The binder, a nanobody, covers a mostly helical patch on an AraC-family transcriptional regulator from Gemmiger. Acidic side chains there sit beside small and nonpolar residues, with a short loop at one edge.

Target sequence, possibly one domain of the protein: MPTSFTSARITSAVCSKKTINLSLIEYINGVRIKAAQNMIEKTNESISSVAEKTGFMTSAHFRRVFKDATGLSPQQYRQYFKRVNKPEK

Starting nanobody: QVQLQESGGGLVQAGGSLRLSCAASAANTDNFYWGWYRQAPGKERAAAAAAGPYGPGAAADSVKGRFTISRDNAKNTVYLQMNSLKPEDTAVYYCAARRWSRGSPEYWGQGTQVTVSS

The two are predicted to dock like this:
Amino acid sequence: MPTSFTSARITSAVCSKKTINLSLIEYINGVRIKAAQNMIEKTNESISSVAEKTGFMTSAHFRRVFKDATGLSPQQYRQYFKRVNKPEK
Amino acid sequence: QVQLQESGGGLVQAGGSLRLSCAASAANTDNFYWGWYRQAPGKERAAAAAAGPYGPGAAADSVKGRFTISRDNAKNTVYLQMNSLKPEDTAVYYCAARRWSRGSPEYWGQGTQVTVSS
């Protein structure tokens, strides 16, 4: 069965018949960013590996989309998550 | 189409705090990328803070630790909490918004004056 990434990829292919639907692109990128956040939160994978495994063609594009989505670079997000989820008291 | 209205500006003494608000006329802002920008006299407009829909946002390095952006999707509103204000923070502050995954169009407010006296 397809994963969430595979489902996003299939959805993208189905919607290529006409002018790009900006709402669909936004949805697909949202799915990808949520997957990336989960991977950053749960693993120590490099940012480049996260970009590749979540379906982004380049790390540069991933970093821009990620910052637009979250307000933080992927590295800043990783640091933020560590502080929020492992407070000193 | 979308109108943005800033509020909360004014005169404050150095060391004080202000909270700016920006409300959108949109029915739904869940997917907005919000920005706060400022323009001091004789300077170019510069980003002060930004927030997208999936994270906490960030303030610019020049105001890091003093300014915090936050959003309330239920009220279609973004905030800028400004603490430990300095005279150099004196500027017109602008709210801006766009769909987070799109480069344009971008919507701008009219601006609100913040003046920090010594």

Numbering runs sequentially along each chain rather than following an antibody scheme. At the start, the binder's CDR1 and CDR3 loops meet the target's acidic E26 and D68, while CDR2 lies against G30, K34, A69 and the loop beyond. All structures and effects of sequence changes here are computed predictions, not measurements. Every change is in the binder and is made on the current lead, initially the starting design.

## Mutant 1: positions 31 and 98

The changes are N to D at position 31 in CDR1 and R to M at position 98 in CDR3. N31 hydrogen-bonds to target E26, and R98 forms a salt bridge with target D68. The modelled interaction gets much weaker, with no reliable binding arrangement. Adding a negative charge and removing a positive one probably suits this acidic surface poorly.

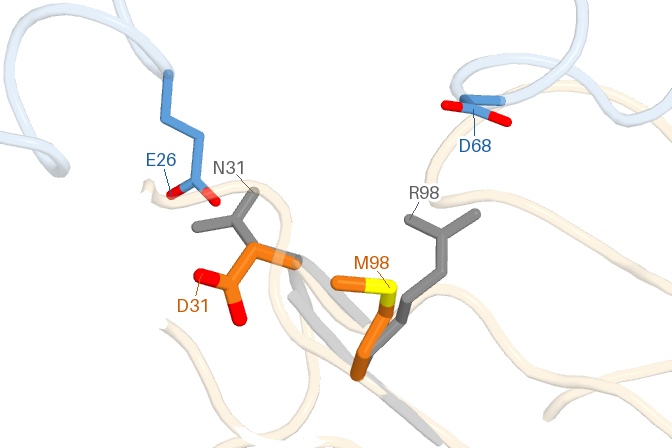
Changes N31D and R98M are laid onto the earlier pose near target E26 and D68, with old side chains gray, new ones orange and target residues blue. Dashes in these pictures mark polar contacts in a single prediction; the text counts only contacts that most of the models share.

## Mutant 2: positions 33 and 52

This mutant combines Y to N at position 33 with G to Y at position 52 in CDR2. Y33 rests against target D68, while G52 only grazes D68 through G71. The pair is predicted to be helpful and becomes the current lead.

N33 hydrogen-bonds to the D68 backbone, and Y52 lies on target T70 and G71. The binder shifts, losing the bond from G57 to target T70 and the salt bridge from R99 to target E26. The new ring may cover surface that glycine leaves bare, but the credit cannot be divided.

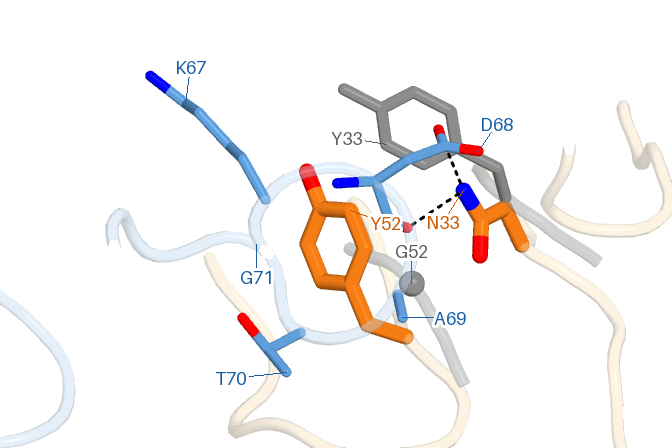
Changes Y33N and G52Y are shown with target K67 through G71.

## Mutant 3: position 99

The change is R to S at position 99, where the arginine now just leans on target E26. The modelled interaction gets stronger, and this becomes the current lead.

S99 hardly reaches E26, but the binder moves: its S101 gains a backbone hydrogen bond to E26, its R102 forms a salt bridge with target D68, and its W100 leaves target G30. The benefit probably comes from this repositioning.

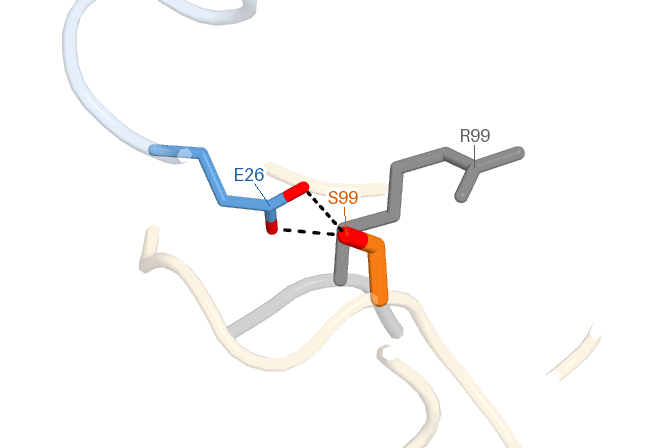
Change R99S is shown beside target E26.

## Mutant 4: position 54

Next is Y to D at position 54. Y54 lies against target G30, K34 and A69, and its backbone hydrogen-bonds to Q37 and the A69 backbone. The change is predicted to be very harmful, and no dependable pose emerges. A short, charged side chain presumably cannot replace the ring's broad packing.

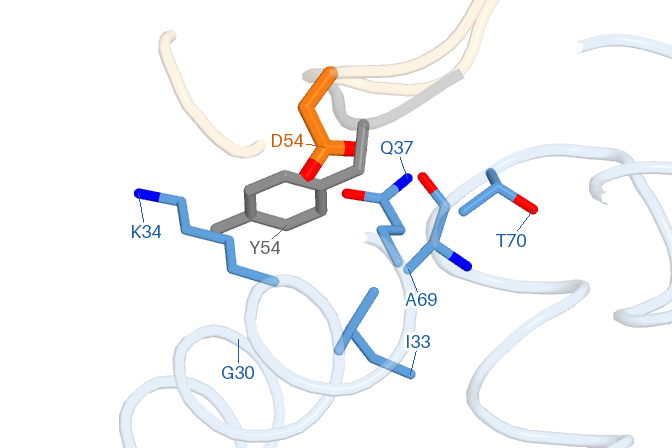
Change Y54D is laid onto the earlier pose near target G30, K34, Q37 and A69.

## Mutant 5: positions 54 and 101

Here Y to V at position 54 accompanies S to R at position 101. Y54 contacts the target around K34, and S101 hydrogen-bonds to target E26. Predicted binding falls sharply, leaving the binder's placement uncertain. Valine may be too short, though the bulky arginine could also contribute.

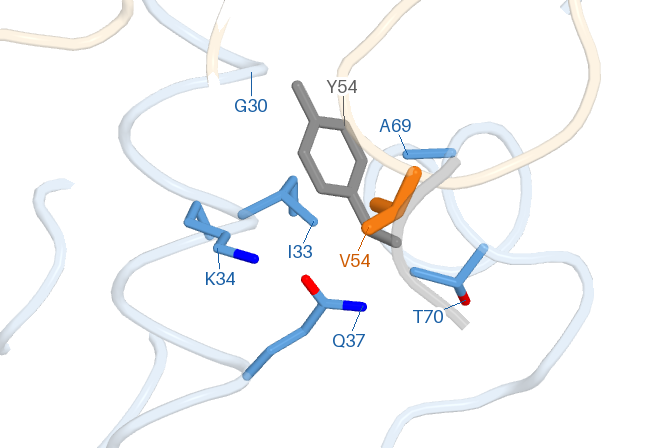
Change Y54V is shown with target G30, K34, Q37 and A69.

## Mutant 6: positions 52 and 54

The changes are Y to N at position 52 and Y to T at position 54. The first ring covers target T70 and G71, the second G30, K34 and A69. The modelled interaction becomes far weaker, without a trustworthy pose. Small polar residues likely surrender too much of CDR2's contact surface.

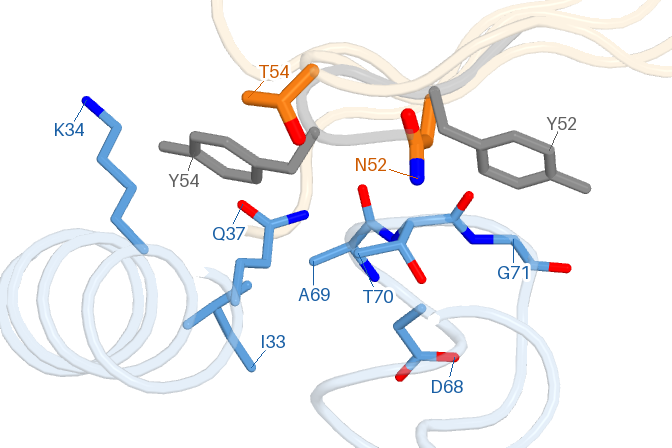
Changes Y52N and Y54T are laid onto the earlier pose near target K34, A69, T70 and G71.

## Mutant 7: positions 54 and 56

Y to M at position 54 comes with P to G at position 56. Y54 sits against target G30, K34 and A69, and P56 against L72 and Y80. Together they are predicted to do great harm, and no convincing complex forms. Methionine lacks a flat face and glycine may loosen the loop, so either could be responsible.

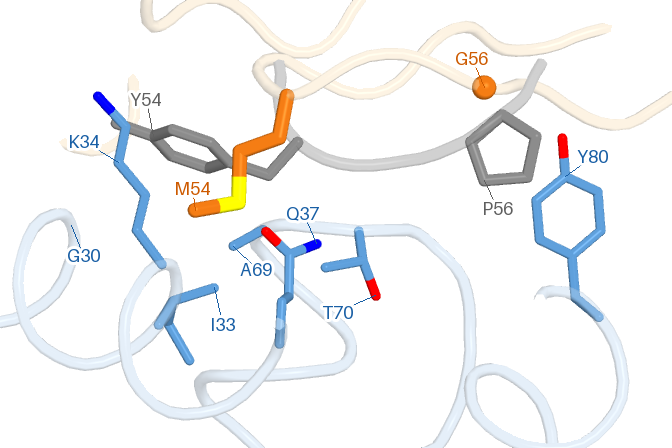
Changes Y54M and P56G are laid onto the earlier pose near target K34, A69 and Y80.

## Mutant 8: positions 52 and 54

This mutant has Y to G at position 52 and Y to F at position 54, replacing the residues over target T70 and G71 and beside target K34. The modelled interaction weakens greatly, and the pose is unresolved. Phenylalanine removes only a hydroxyl, but its effect cannot be separated from losing the whole ring at 52.

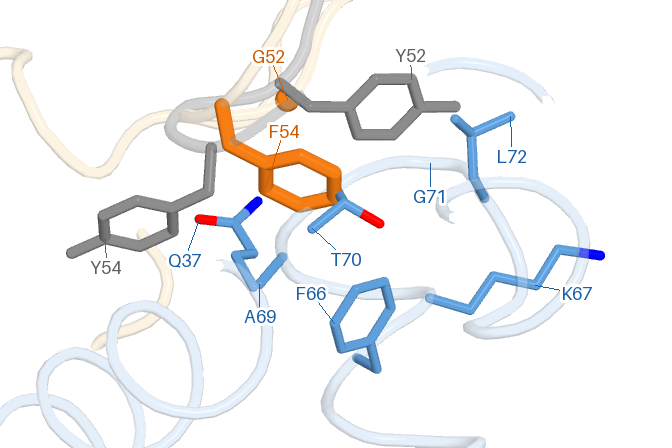
Changes Y52G and Y54F are laid onto the earlier pose near target Q37, A69, T70 and G71.

## Mutant 9: positions 52 and 99

The changes are Y to H at position 52, which rests on target T70 and G71, and S to L at position 99, which brushes target E26. The prediction is a much weaker interaction with no settled placement. Histidine's smaller, more polar ring may cover the loop less well, and leucine offers the acid no polar partner.

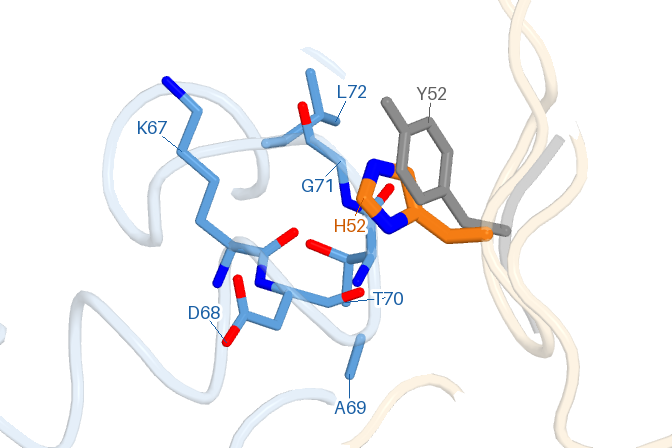
Change Y52H is laid onto the earlier pose near target K67 through L72.

## Mutant 10: positions 54 and 99

Y to L at position 54 joins S to D at position 99. Y54 touches target G30, K34 and A69, while S99 scarcely meets E26. This combination is predicted to be very harmful.

L54 keeps the backbone bonds and the packing on K34 and A69 but misses G30, and D99 has no lasting target contact. The binder shifts, its N31 losing the hydrogen bond to E26 and its W100 leaving E26 and N29. Poorer packing and repulsion between acids are both plausible causes.

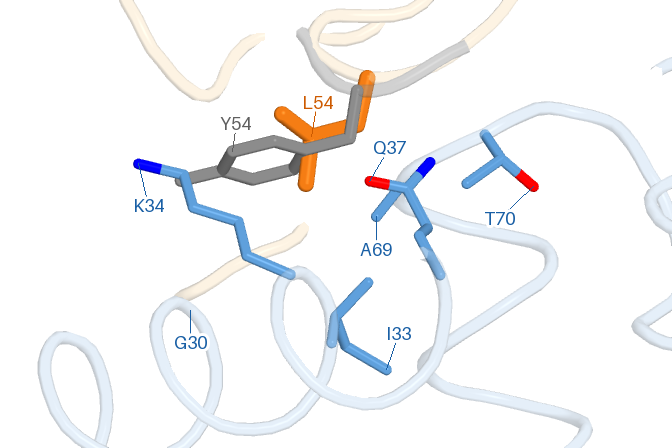
Change Y54L is shown with target G30, K34, Q37 and A69.

## Mutant 11: positions 52 and 53

Here the changes are Y to I at position 52, over target T70 and G71, and P to D at position 53, against target A69. Modelled binding drops steeply, and no pose is credible. Besides the lost ring, an acid facing nonpolar A69 and close to D68 is probably unfavorable.

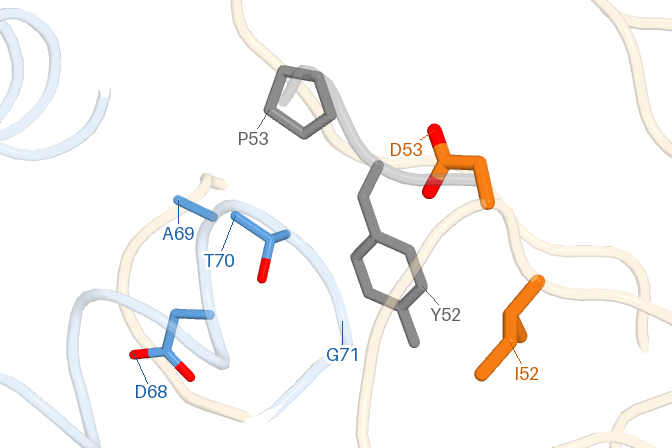
Changes Y52I and P53D are laid onto the earlier pose near target D68 through G71.

## Mutant 12: positions 52 and 99

This mutant pairs Y to G at position 52 with S to Y at position 99. Y52 covers target T70 and G71, and S99 just reaches E26. The modelled interaction gets far weaker.

Neither new residue does more than graze the target. Binder G57 and R98 regain their starting bonds and N33 gains one to target D68, but N31 and the S101 backbone lose hydrogen bonds to E26, and W100 leaves D68. The added bonds apparently cannot offset these losses and the missing ring.

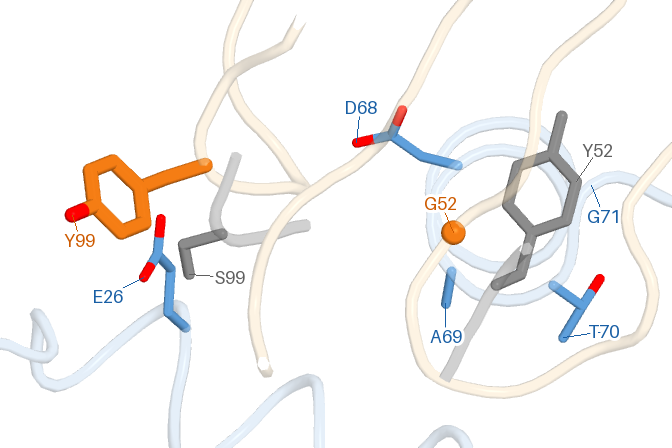
Changes Y52G and S99Y are shown with target E26 and D68 through G71.

## Mutant 13: position 101

The change is S to I at position 101, where serine hydrogen-bonds to target E26 through both side chain and backbone. It is predicted to be harmless but no improvement, so the current lead stays.

I101 nestles against target I25 and E26, and the binder shifts, drawing its W100 off E26. Nonpolar packing seems to compensate for the lost hydrogen bonds.

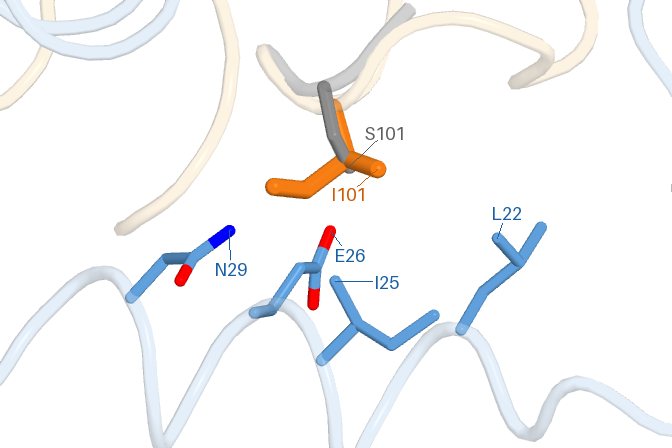
Change S101I is shown near target L22, I25, E26 and N29, with the old binder laid onto the new pose.

## Mutant 14: positions 33 and 101

N to R at position 33 is combined with S to I at position 101. N33 bonds to the target's D68 backbone, and S101 to E26. The modelled interaction strengthens, and both changes enter the current lead.

I101 again meets I25 and E26, binder W100 leaves E26, and binder Y52 extends onto target A69. Since I101 alone is neutral, R33 appears to supply the gain, perhaps together with it. R33 makes no consistent target contact, so its own contacts do not explain why.

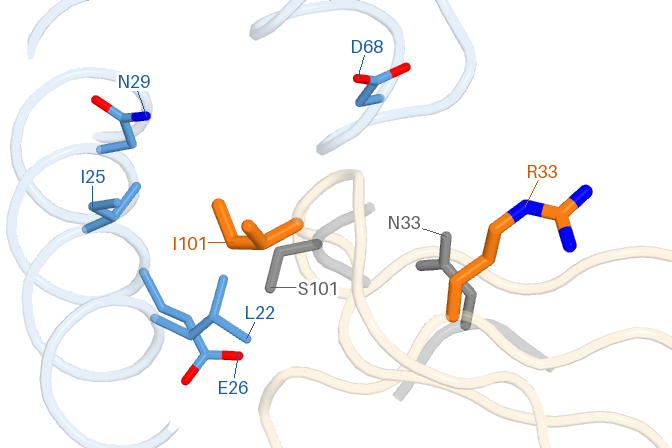
Changes N33R and S101I are shown with target I25, E26, N29 and D68.

## Mutant 15: positions 31 and 99

The changes are N to Q at position 31 and S to R at position 99. In the current lead, N31 rests against target E26 and S99 hydrogen-bonds to it. The pair is predicted to be helpful and is carried forward.

Q31 keeps the packing, R99 forms a salt bridge with E26, and binder W100 touches E26 again. The arginine removed in mutant 3 had no such bridge, which suggests that its value depends on its surroundings. Q31 may also contribute.

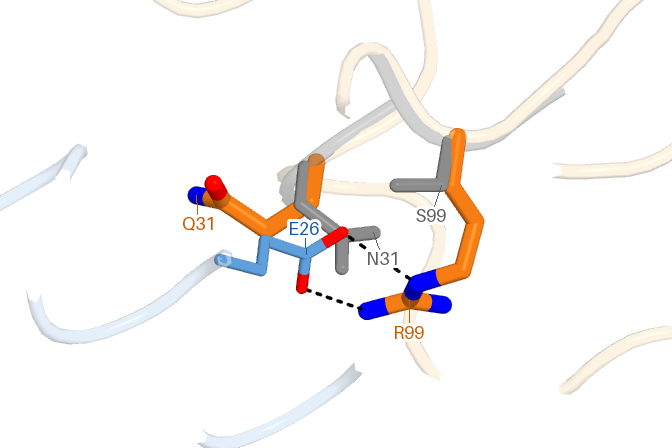
Changes N31Q and S99R are shown beside target E26.

## Mutant 16: position 100

Next is W to F at position 100, where tryptophan spans target E26, N29, V65, D68 and A69. The modelled interaction gets much weaker.

F100 retains N29, V65 and A69 but reaches neither acid. Binder R102 stops packing against D68, although P53 regains target A69 and R98 its salt bridge. The larger ring seems necessary to span both sides of the site.

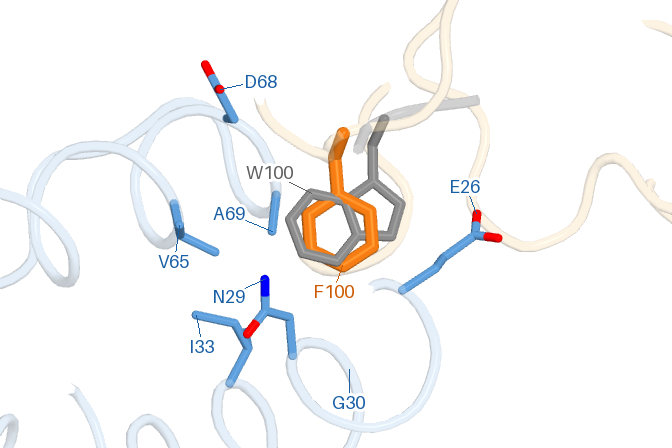
Change W100F is shown with target E26, N29, V65, D68 and A69.

## Mutant 17: positions 55 and 101

G to S at position 55 accompanies I to F at position 101. G55 skims target A69 and T70, while I101 lies on I25 and E26. The result is predicted to be very harmful.

S55 presses on T70 and F101 adds target N29, while binder R102 loses its packing on D68. These contacts do not clearly explain so large a drop, though extra bulk might strain either loop.

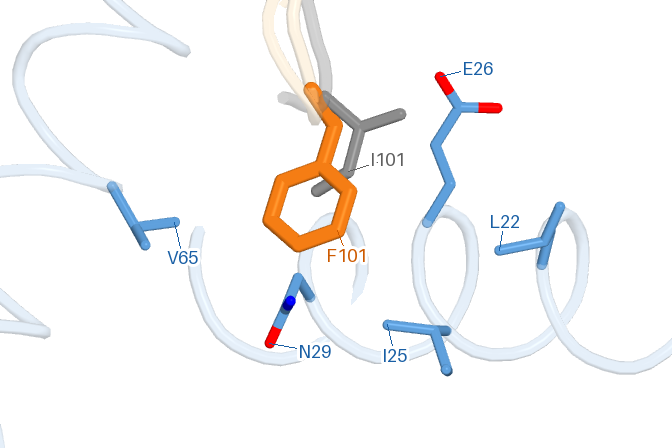
Change I101F is shown with target L22, I25, E26, N29 and V65.

## Mutant 18: positions 52 and 54

Y to G at position 52 and Y to F at position 54 are now made on the updated lead. Y52 covers target A69 through G71, and Y54 touches G30, I33, K34 and A69. Predicted binding is far weaker.

This time a pose persists. G52 only skims the target, and F54 keeps its backbone bonds but loses G30 and I33. Binder W100 gains G30, while Q31 leaves target E26. Reduced CDR2 coverage is the likely cost.

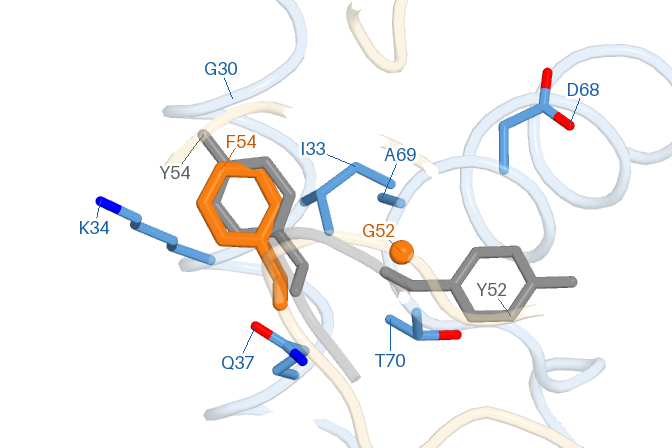
Changes Y52G and Y54F are shown with target G30, I33, K34, A69 and T70.

## Mutant 19: position 54

The change is Y to I at position 54, whose ring lies against target G30, I33, K34 and A69. The modelled interaction weakens drastically, and no reliable pose remains. Being nonpolar is apparently not enough here; tyrosine's shape and reach probably matter.

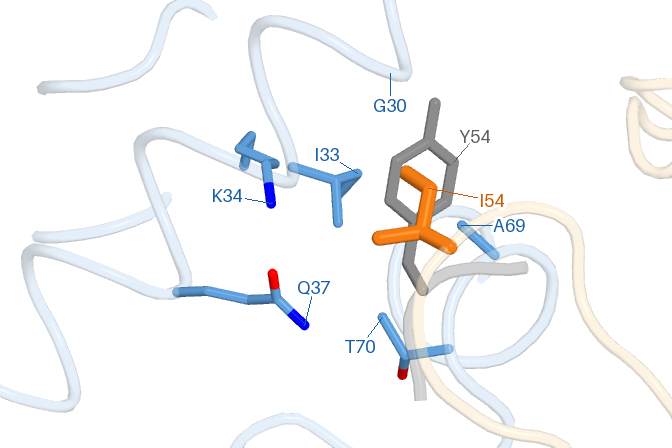
Change Y54I is laid onto the earlier pose near target G30, I33, K34 and A69.

## The resulting design

Mutant 15 is the best overall, with a confidently modelled interface and a predicted interaction far stronger than at the start. It carries Q31, R33, Y52 and I101, and position 99 is back to arginine.

Final sequence: QVQLQESGGGLVQAGGSLRLSCAASAANTDQFRWGWYRQAPGKERAAAAAAYPYGPGAAADSVKGRFTISRDNAKNTVYLQMNSLKPEDTAVYYCAARRWIRGSPEYWGQGTQVTVSS

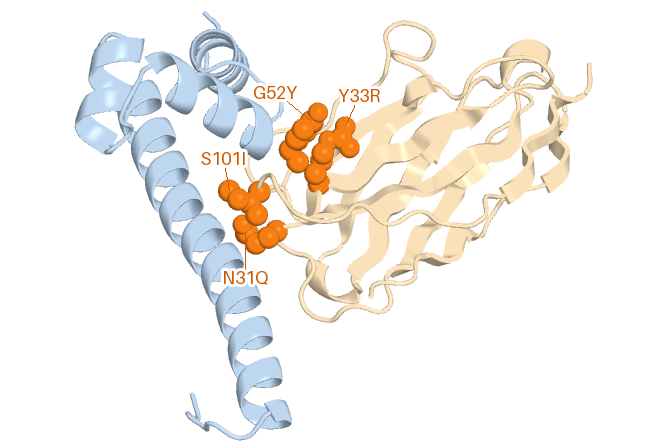
The final complex shows the target in pale blue and the binder in pale orange, with side chains that differ from the start as orange spheres.

## What this target wants

The predictions favor large aromatic residues in the binder: W100 spanning the target's E26, N29, V65, D68 and A69, Y54 against G30, I33, K34 and A69, and Y52 over A69 through G71. Single changes support W100 and Y54 directly, whereas Y52 is only tested alongside other changes. Binder P56 extends the packing to target L72 and Y80.

Around the acids, the predictions favor positive or polar partners: binder R99 and Q31 at E26, and R102 at D68, despite the nearby like charge of target R64. Arginine is also favored at binder position 33, without a steady contact. Position 101 accepts serine or isoleucine, the latter reaching target I25.

They argue against shrinking the aromatic residues or adding acids to the binding loops, since every mutant doing the latter fares much worse. Extra bulk at positions 55 and 101 together is also disfavored, even though it adds contacts.